Side-chain swaps in an antibody Fv against an XRE family regulator

The target is an XRE family transcriptional regulator from Bacillota: MKGTLETIRIAKGYSQSEMARKLEIPTSTYYVYETGKRKVPMDIAEKVSKILGEDINDIFLPATFTVSKTKTNHTA

The starting Fv, with VH and VL each numbered sequentially, is: VH: EVQLVESGPGLVKPSETLSLTCTVSRFSISNNLWTWIRQPPGKGLEWIGGIFNNGVTFYSSWAKSRVTISVDTSKNQFSLKLSSVTAADTAVYYCARVGIDENQNSDGFDLWGQGTLVTVSS VL: DIQMTQSPSSLSASVGDRVTITCQSIKSEPYFKPGWYQQKPGKAPKLLIYEASKLQSGVPSRFSGSGSGTDFTLTISSLQPEDFATYYCAGQFTSTDEFTFGQGTKVEIK

Here is the predicted structure of the unmutated complex.
Amino acid sequence: MKGTLETIRIAKGYSQSEMARKLEIPTSTYYVYETGKRKVPMDIAEKVSKILGEDINDIFLPATFTVSKTKTNHTA
Amino acid sequence: EVQLVESGPGLVKPSETLSLTCTVSRFSISNNLWTWIRQPPGKGLEWIGGIFNNGVTFYSSWAKSRVTISVDTSKNQFSLKLSSVTAADTAVYYCARVGIDENQNSDGFDLWGQGTLVTVSS
Amino acid sequence: DIQMTQSPSSLSASVGDRVTITCQSIKSEPYFKPGWYQQKPGKAPKLLIYEASKLQSGVPSRFSGSGSGTDFTLTISSLQPEDFATYYCAGQFTSTDEFTFGQGTKVEIK
Repeated sequence: MKGTLETIRIAKGYSQSEMARKLEIPTSTYYVYETGKRKVPMDIAEKVSKILGEDINDIFLPATFTVSKTKTNHTA
Repeated sequence: EVQLVESGPGLVKPSETLSLTCTVSRFSISNNLWTWIRQPPGKGLEWIGGIFNNGVTFYSSWAKSRVTISVDTSKNQFSLKLSSVTAADTAVYYCARVGIDENQNSDGFDLWGQGTLVTVSS
Repeated sequence: DIQMTQSPSSLSASVGDRVTITCQSIKSEPYFKPGWYQQKPGKAPKLLIYEASKLQSGVPSRFSGSGSGTDFTLTISSLQPEDFATYYCAGQFTSTDEFTFGQGTKVEIK
């Protein structure tokens, strides 16, 4: 299942490589952040929020936003 | 603990494809970057590329045209194919893992195989 | 292309000496923090230092790393006979997504 960061990135038309360049980190590091396997440092999270034009909480705390919108879109 | 073991033919003819497999023991291949690094005899280390367990790959610039790295998570293996080899590809080939500590920061290459020599000779 | 240059290429030192090896990257990147590796003949490299200055678990405290920007240093505070090896710095550059190794520094015991 795709995470909220990945969904927002795709909707804004950025590749993972473009995000990594804008953040000044390696693409493999961005990949680890986007898959949720590694905590995103606050300074990186703030840059992501600026790049995507979305609030940090909407990107990185989707359960709060998702719960208020959702009845969850279950997919297998 | 976790061990990496390289396997494959030690002798490859020029113009053919070098093919190696790295087997990860004791754990399932996790979401680390699993890499290949080589060292020509008497020379330094050279990174080739790596793969995540979902198949996403990263290659050094020289490797992109000749190298394919793949993963088979059901076998706990990842593989290297290097096409069109020459004598310059003679090296010890290592598999290695980029580690993630408990705070999930990258720890560099924290786990290495013992290496396997591949000689390219006509 | 050479992305990391180590100095010196080799050195000879006595047991107990303080040894300093330097590594210089061709460019500075905000998140570039190289590691240091020890390799003994016929063996795979072993990680000593990660993120420029952090000691890997199980590595003796006589090893330390420092530096920032383009200049990084590995120090062995009191050289031991088992420290005879070749040492490499290595890091990942954002501009290329590549891991790059320095050319190595061979430490010989007098």

Every structure and effect reported here comes from a model's prediction of the complex, not from measurement.

VH N105D leaves predicted binding flat relative to the starting Fv, which remains the working design. The starting Fv cannot be placed reliably on the target, so there are no old contacts to compare. In the mutant, Asp105 adds a negative charge to CDR-H3 but finds no consistent partner.

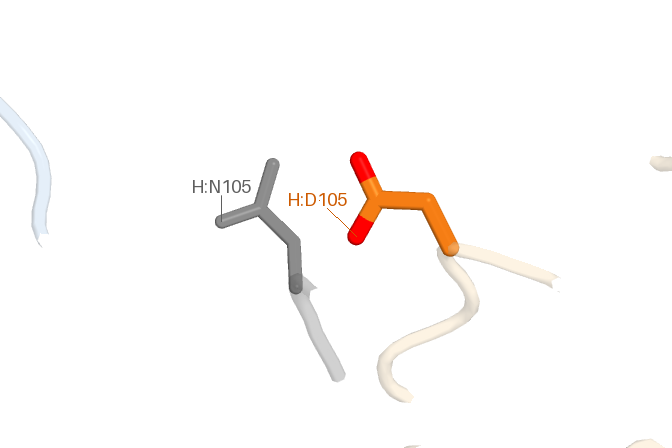
VH N105D, with the old side chain gray and the new one orange; target residues, blue in these close-ups, are here too distant to be drawn. In every panel, a dashed line is a polar contact in that particular model; the text counts only contacts that most of the models share.

VH N31T/VL D97N, compared with the working design, produces looser predicted binding. The swaps put a branched hydroxyl side chain in CDR-H1 and remove a charge from CDR-L3. Neither Fv has a dependable pose, so contacts cannot explain the drop.

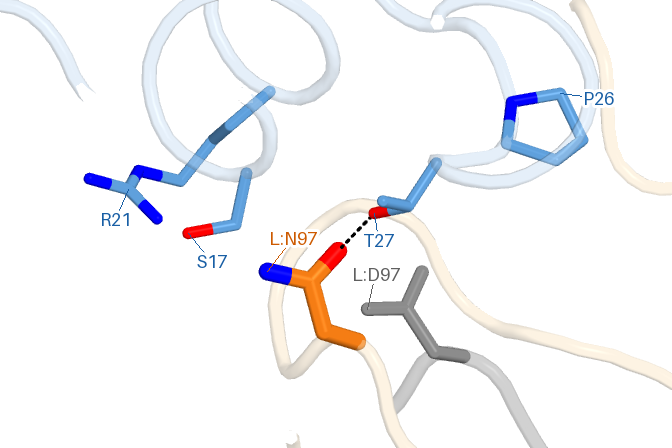
VL D97N, with target Ser17, Arg21, Pro26 and Thr27.

After VH F58M/VL P30G, the Fv is expected to hold the target more loosely than the working design does. CDR-H2 trades a flat ring for a flexible chain, and CDR-L1 trades rigid proline for glycine. Added flexibility can make a loop costlier to order on binding, though with the pose unsettled this is only a guess.

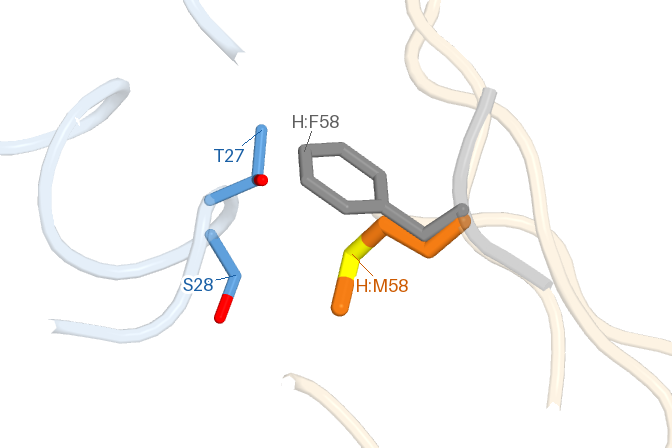
VH F58M, with target Thr27 and Ser28.

The next mutant is VH N54I/VL Y31L, and its modelled binding is weaker than that of the working design. Both swaps, one in CDR-H2 and one in CDR-L1, replace a side chain that can hydrogen bond with pure hydrocarbon. The placement is still uncertain, so no particular lost bond can be blamed.

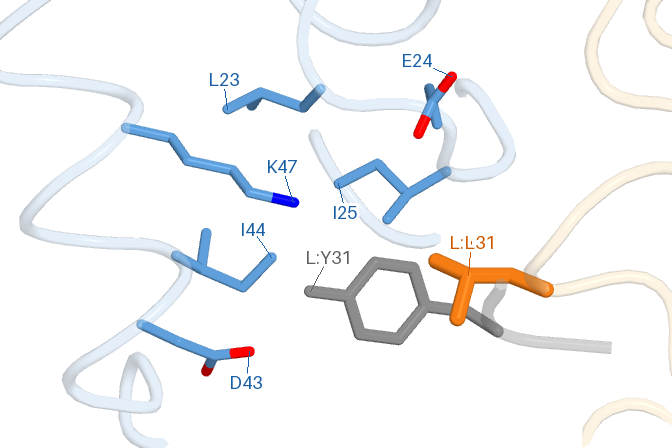
VL Y31L, with target Glu24, Ile25, Asp43, Ile44 and Lys47.

VH N105T/VL Y31A renders the Fv no more or less sticky in the prediction, and is not kept. Cutting a tyrosine back to a methyl group is a substantial change, but a tie between two designs that lack a settled pose says little about the value of the ring.

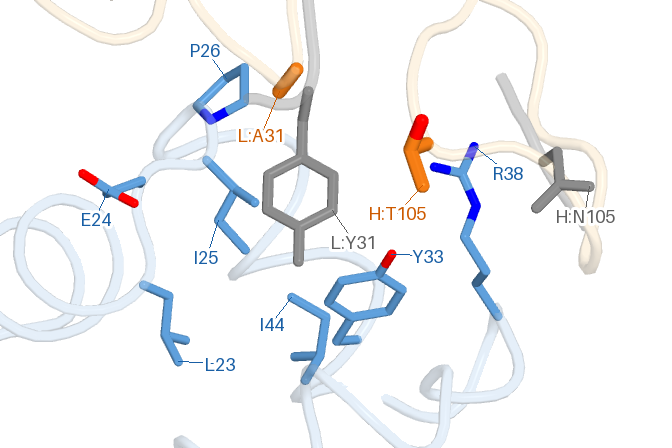
VH N105T/VL Y31A, with target Glu24, Ile25, Pro26, Tyr33, Arg38 and Ile44.

Against the working design, VL D97F loses on predicted affinity. A bulky ring replaces a small acid in CDR-L3, again without a trustworthy pose. Both mutants that remove VL Asp97 have fared worse, and this one isolates the position, suggesting that the carboxylate is useful there.

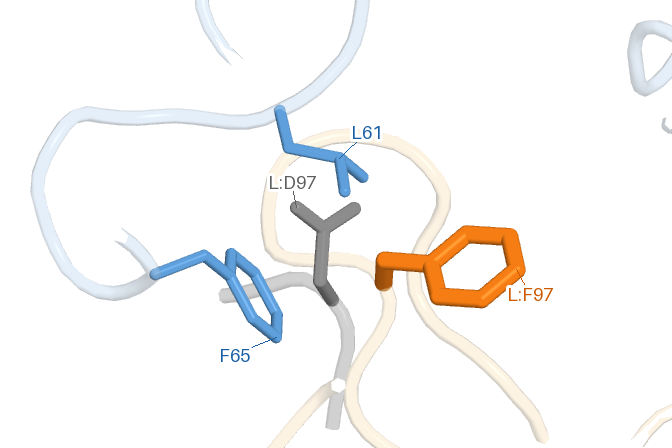
VL D97F, with target Leu61 and Phe65.

VH Q104W/VL Q92F sends computed binding down from the working design. CDR-H3 and CDR-L3 each give up a polar amide for an aromatic ring. The extra hydrophobic surface does not settle the Fv on the target, and there are no reliable contacts to interpret.

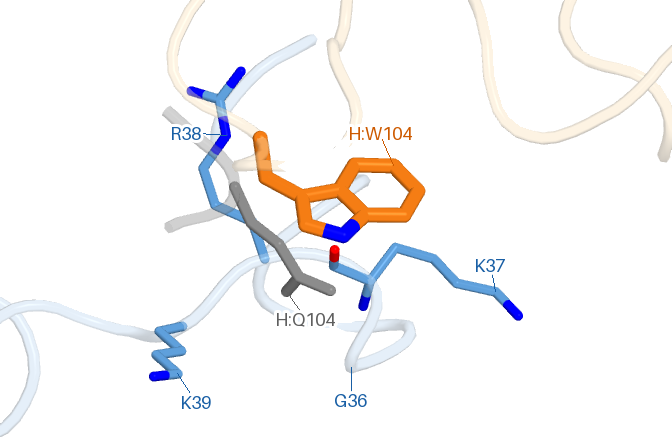
VH Q104W, with target Gly36, Lys37, Arg38 and Lys39.

VH E102P produces tighter predicted binding and becomes the working design. The Fv now has a well-defined pose, in which Pro102 of CDR-H3 forms a main-chain to main-chain hydrogen bond with target Lys39. Proline has no amide hydrogen, so it takes part through its carbonyl. Its ring restricts the backbone, and may hold the loop in a shape suited to this pairing.

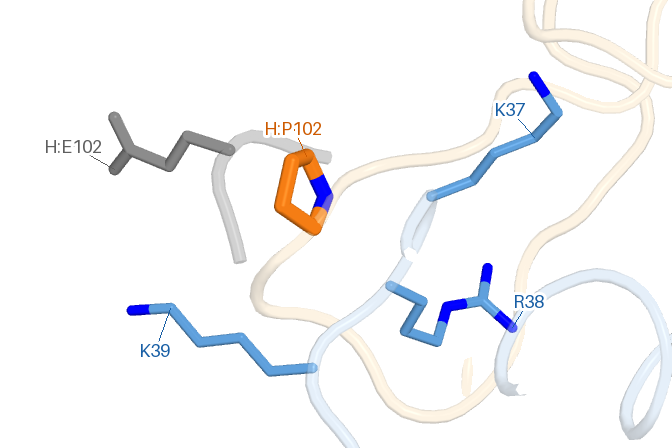
VH E102P, with target Lys37, Arg38 and Lys39.

After VH F52W/P102W, the modelled hold on the target is far looser than the working design's. Beforehand, VH Phe52 in CDR-H2 rests against target Tyr31 and Val32, and VH Pro102 pairs with the backbone of target Lys39. With two tryptophans, the defined pose disappears. Crowding at position 52, loss of the proline's restraint, or both could be responsible.

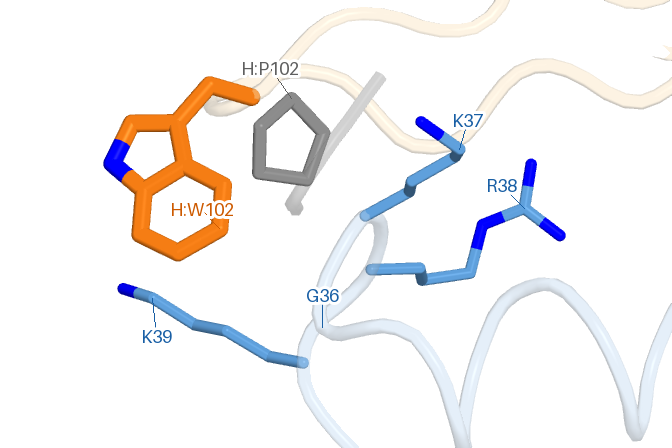
VH P102W overlaid on the earlier pose, with target Gly36 through Lys39.

For VH N54D/G99P, predicted binding is stronger than that of the working design, and both swaps are carried forward. VH Asp54 keeps the hydrogen bond that asparagine makes to target Tyr31, and its charge may make it a better acceptor. Where VH Gly99 only grazes target Arg38, Pro99 hydrogen bonds to it through the backbone. Next door, VH Ile100 gains packing against that arginine, while VH Asn31 loses a hydrogen bond to target Lys37. A second proline may further shape CDR-H3, but the credit cannot be divided between the swaps.

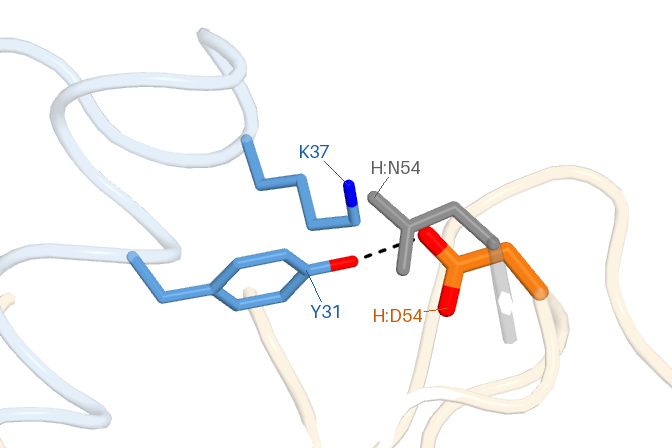
VH N54D, with target Tyr31 and Lys37.

VH I100Y makes the Fv far less sticky in the model. VH Ile100 nestles against target Val32, Lys37 and Arg38, whereas tyrosine keeps the valine and lysine contacts but loses the arginine. Lysine and arginine have hydrocarbon stems that make good packing surfaces. This lone swap suggests that a compact, branched side chain fits among them much better than a long, flat ring.

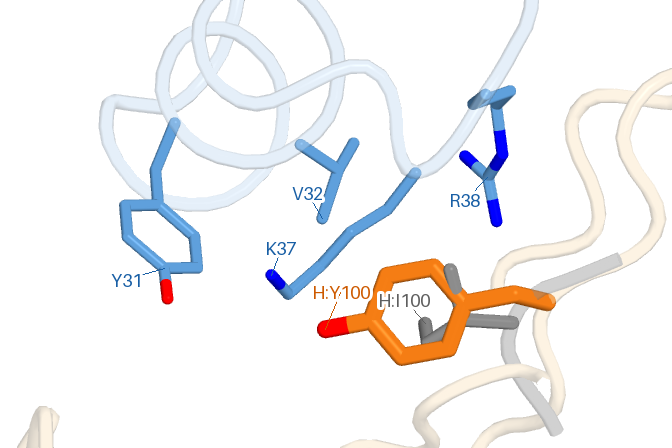
VH I100Y, with target Tyr31, Val32, Lys37 and Arg38.

Against the working design, VH N105Y/VL F99Y ties on predicted affinity and is set aside. VH Asn105 makes backbone hydrogen bonds to target Arg38 and Thr75 and lies against Asn73 and His74, while its replacement merely brushes target Tyr33 and Arg38. VL Phe99 in CDR-L3 touches target Ala76, but tyrosine there has no lasting contact. Shedding these interactions at no evident cost suggests that the target's C-terminal tail contributes little.

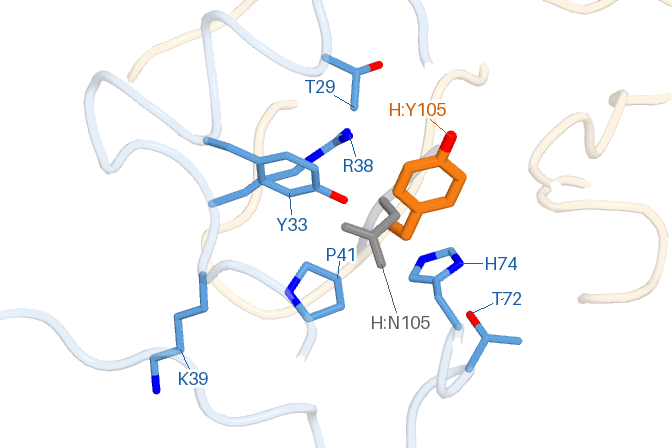
VH N105Y, with target Tyr33, Arg38, Lys39, Pro41 and His74.

VH P102D/VL P30Y brings expected binding down from the working design. VH Asp102 lies against target Lys39 and bonds to its backbone, but the pairing of the two main chains is gone. So are the hydrogen bonds from VH Asn103 to target Lys39 and from VH Gln104 to target Arg38. VL Tyr30 only skims target Glu24, against which the proline packs. An acid beside a lysine looks attractive, yet removing two prolines may cost more in loop shape than the charge returns.

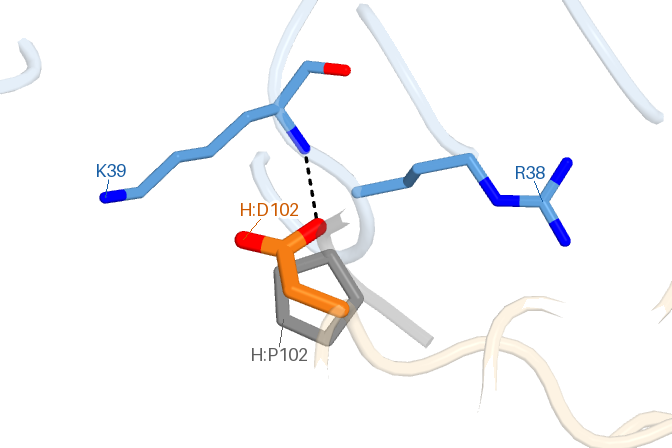
VH P102D, with target Arg38 and Lys39.

VH D54Y/Q104N, compared with the working design, produces far looser predicted binding. Before the swaps, VH Asp54 hydrogen bonds to target Tyr31, and the backbone of VH Gln104 bonds to target Arg38. Afterwards, the Fv can no longer be placed reliably. Exchanging a small acid for a large ring is the more drastic change and the likelier culprit, but shortening the amide at position 104 may share the blame.

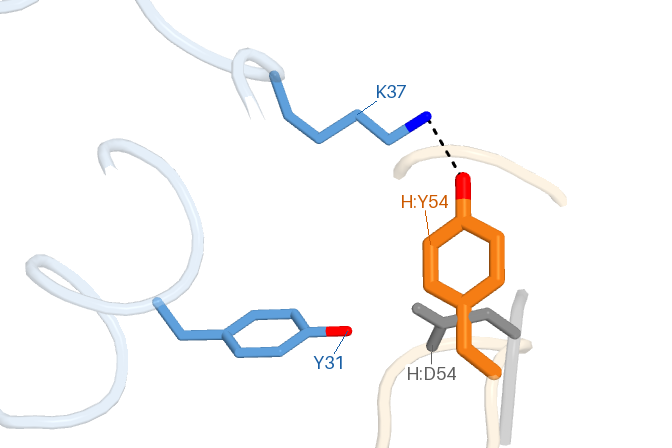
VH D54Y, with target Tyr31 and Lys37.

After VH N32D/VL T94A, the Fv is predicted to grip the target far more tightly, and both swaps join the working design. VL Thr94 hydrogen bonds to the backbone of target Glu24 and contacts Glu24 and Ile25. Alanine gives up that bond, but extends the packing to target Pro26 and gains a hydrogen bond from its own backbone to target Arg21. Removing threonine's branch next to the main chain may let CDR-L3 sit closer. VH position 32, in CDR-H1, has no stable target contact before or after, though an indirect contribution from the new charge cannot be excluded.

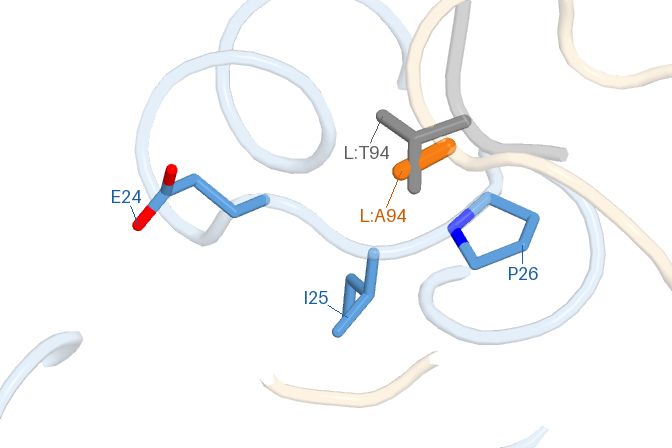
VL T94A, with target Glu24, Ile25 and Pro26.

The next mutant is VH N105L/VL A94N, and its computed binding is weaker than that of the working design. By this stage VH Asn105 makes only glancing contact with target Tyr33, Arg38 and Pro41, and leucine likewise skims the first two. VL Asn94 retains alanine's backbone bond to target Arg21 and its packing against Glu24, Ile25 and Pro26. The contacts change too little to explain the loss.

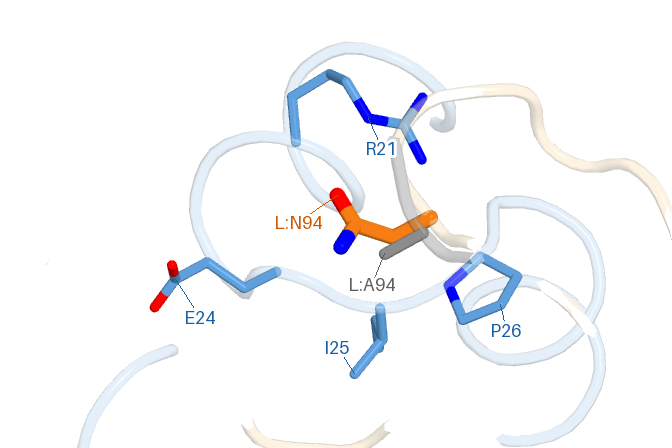
VL A94N, with target Arg21, Glu24, Ile25 and Pro26.

VH I100F/P102W renders the Fv less sticky than the working design in the prediction. VH Phe100 keeps isoleucine's contacts with target Val32 and Arg38 but loses Lys37. VH Trp102 preserves the main-chain bond to target Lys39 and adds packing against Arg38 and Lys39, while neighbouring VH Asn103 loses its hydrogen bond to that lysine. Proline is thus not essential for the backbone pairing, although every mutant that replaces it has fared worse. Like tyrosine, phenylalanine at position 100 reaches only part of the surface that isoleucine covers, which again hints that a ring fits poorly, but either swap could account for the drop.

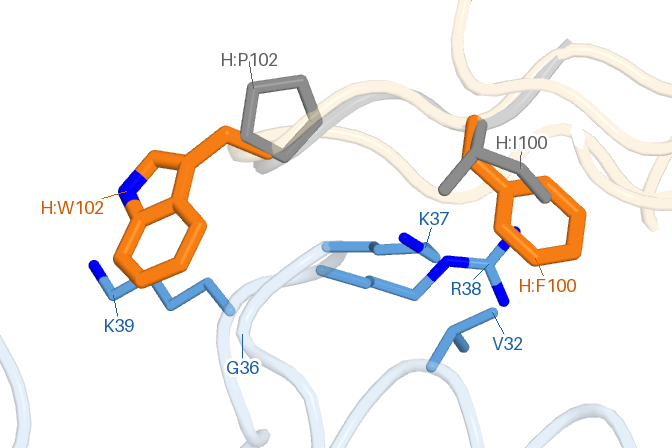
VH I100F/P102W, with target Val32, Lys37, Arg38 and Lys39.

Against the working design, VH N103Y ties on predicted affinity and is not kept. Asn103 of CDR-H3 hydrogen bonds to target Lys39, whereas tyrosine rests against that residue instead. The new packing appears to make up roughly for the lost bond.

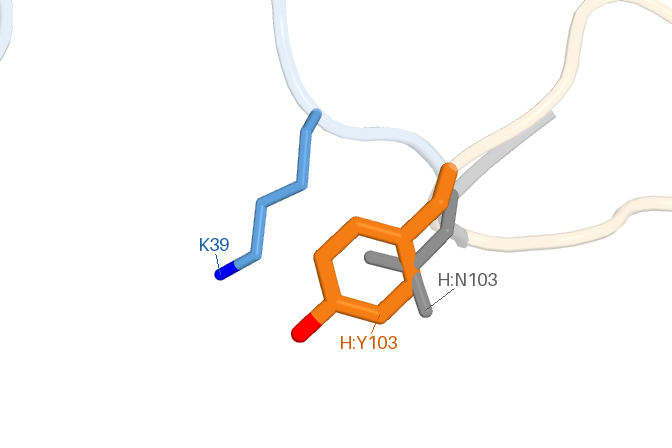
VH N103Y, with target Lys39.

The best design overall carries VH N32D/N54D/G99P/E102P and VL T94A. It has a well-defined modelled interface and is predicted to bind far more tightly than the starting Fv. Its sequence is: VH: EVQLVESGPGLVKPSETLSLTCTVSRFSISNDLWTWIRQPPGKGLEWIGGIFNDGVTFYSSWAKSRVTISVDTSKNQFSLKLSSVTAADTAVYYCARVPIDPNQNSDGFDLWGQGTLVTVSS VL: DIQMTQSPSSLSASVGDRVTITCQSIKSEPYFKPGWYQQKPGKAPKLLIYEASKLQSGVPSRFSGSGSGTDFTLTISSLQPEDFATYYCAGQFASTDEFTFGQGTKVEIK

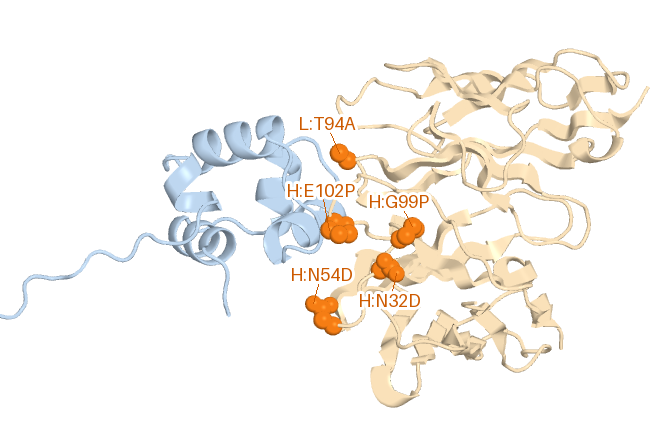
The whole final complex, with the target pale blue, the Fv pale orange and the side chains that differ from the start shown as orange spheres.

The predictions favor a binder that meets the target's basic Lys37 to Lys39 loop with a restrained CDR-H3. Proline is preferred at VH 102, where its backbone pairs with target Lys39, and a second proline at VH 99 belongs to a beneficial double swap. VH 100 does best with branched, aliphatic isoleucine against target Val32, Lys37 and Arg38. That arginine also forms a salt bridge with VH Asp107 and a hydrogen bond with the backbone of VH Gln104. VH 103 accepts either an amide or a ring beside target Lys39, and VH 105 appears to matter little.

Along the target helix from Thr27 to Val32, the favored design sets the rings of VH Phe52 and Phe58, together with VH Val56, against target Tyr31, and offers it a small hydrogen bond acceptor in VH Asp54. The light chain covers the adjoining surface. VL Asp97 and Gln92 provide polar partners for target Thr27 and Ser28, and VL Tyr31 bonds to target Asp43 and Lys47. Small VL Ala94 lies against target Glu24 to Pro26, sharing credit for its large predicted gain with VH Asp32.

The predictions mostly discourage added bulk. Tyrosine at VH 100 and phenylalanine at VL 97 are each unfavorable alone, and larger rings at VH 52, 54, 102 and 104 or VL 30 and 92 appear only in losing pairs. What they favor instead is keeping the existing aromatic contacts and loop prolines, with compact side chains and well-placed polar groups around them.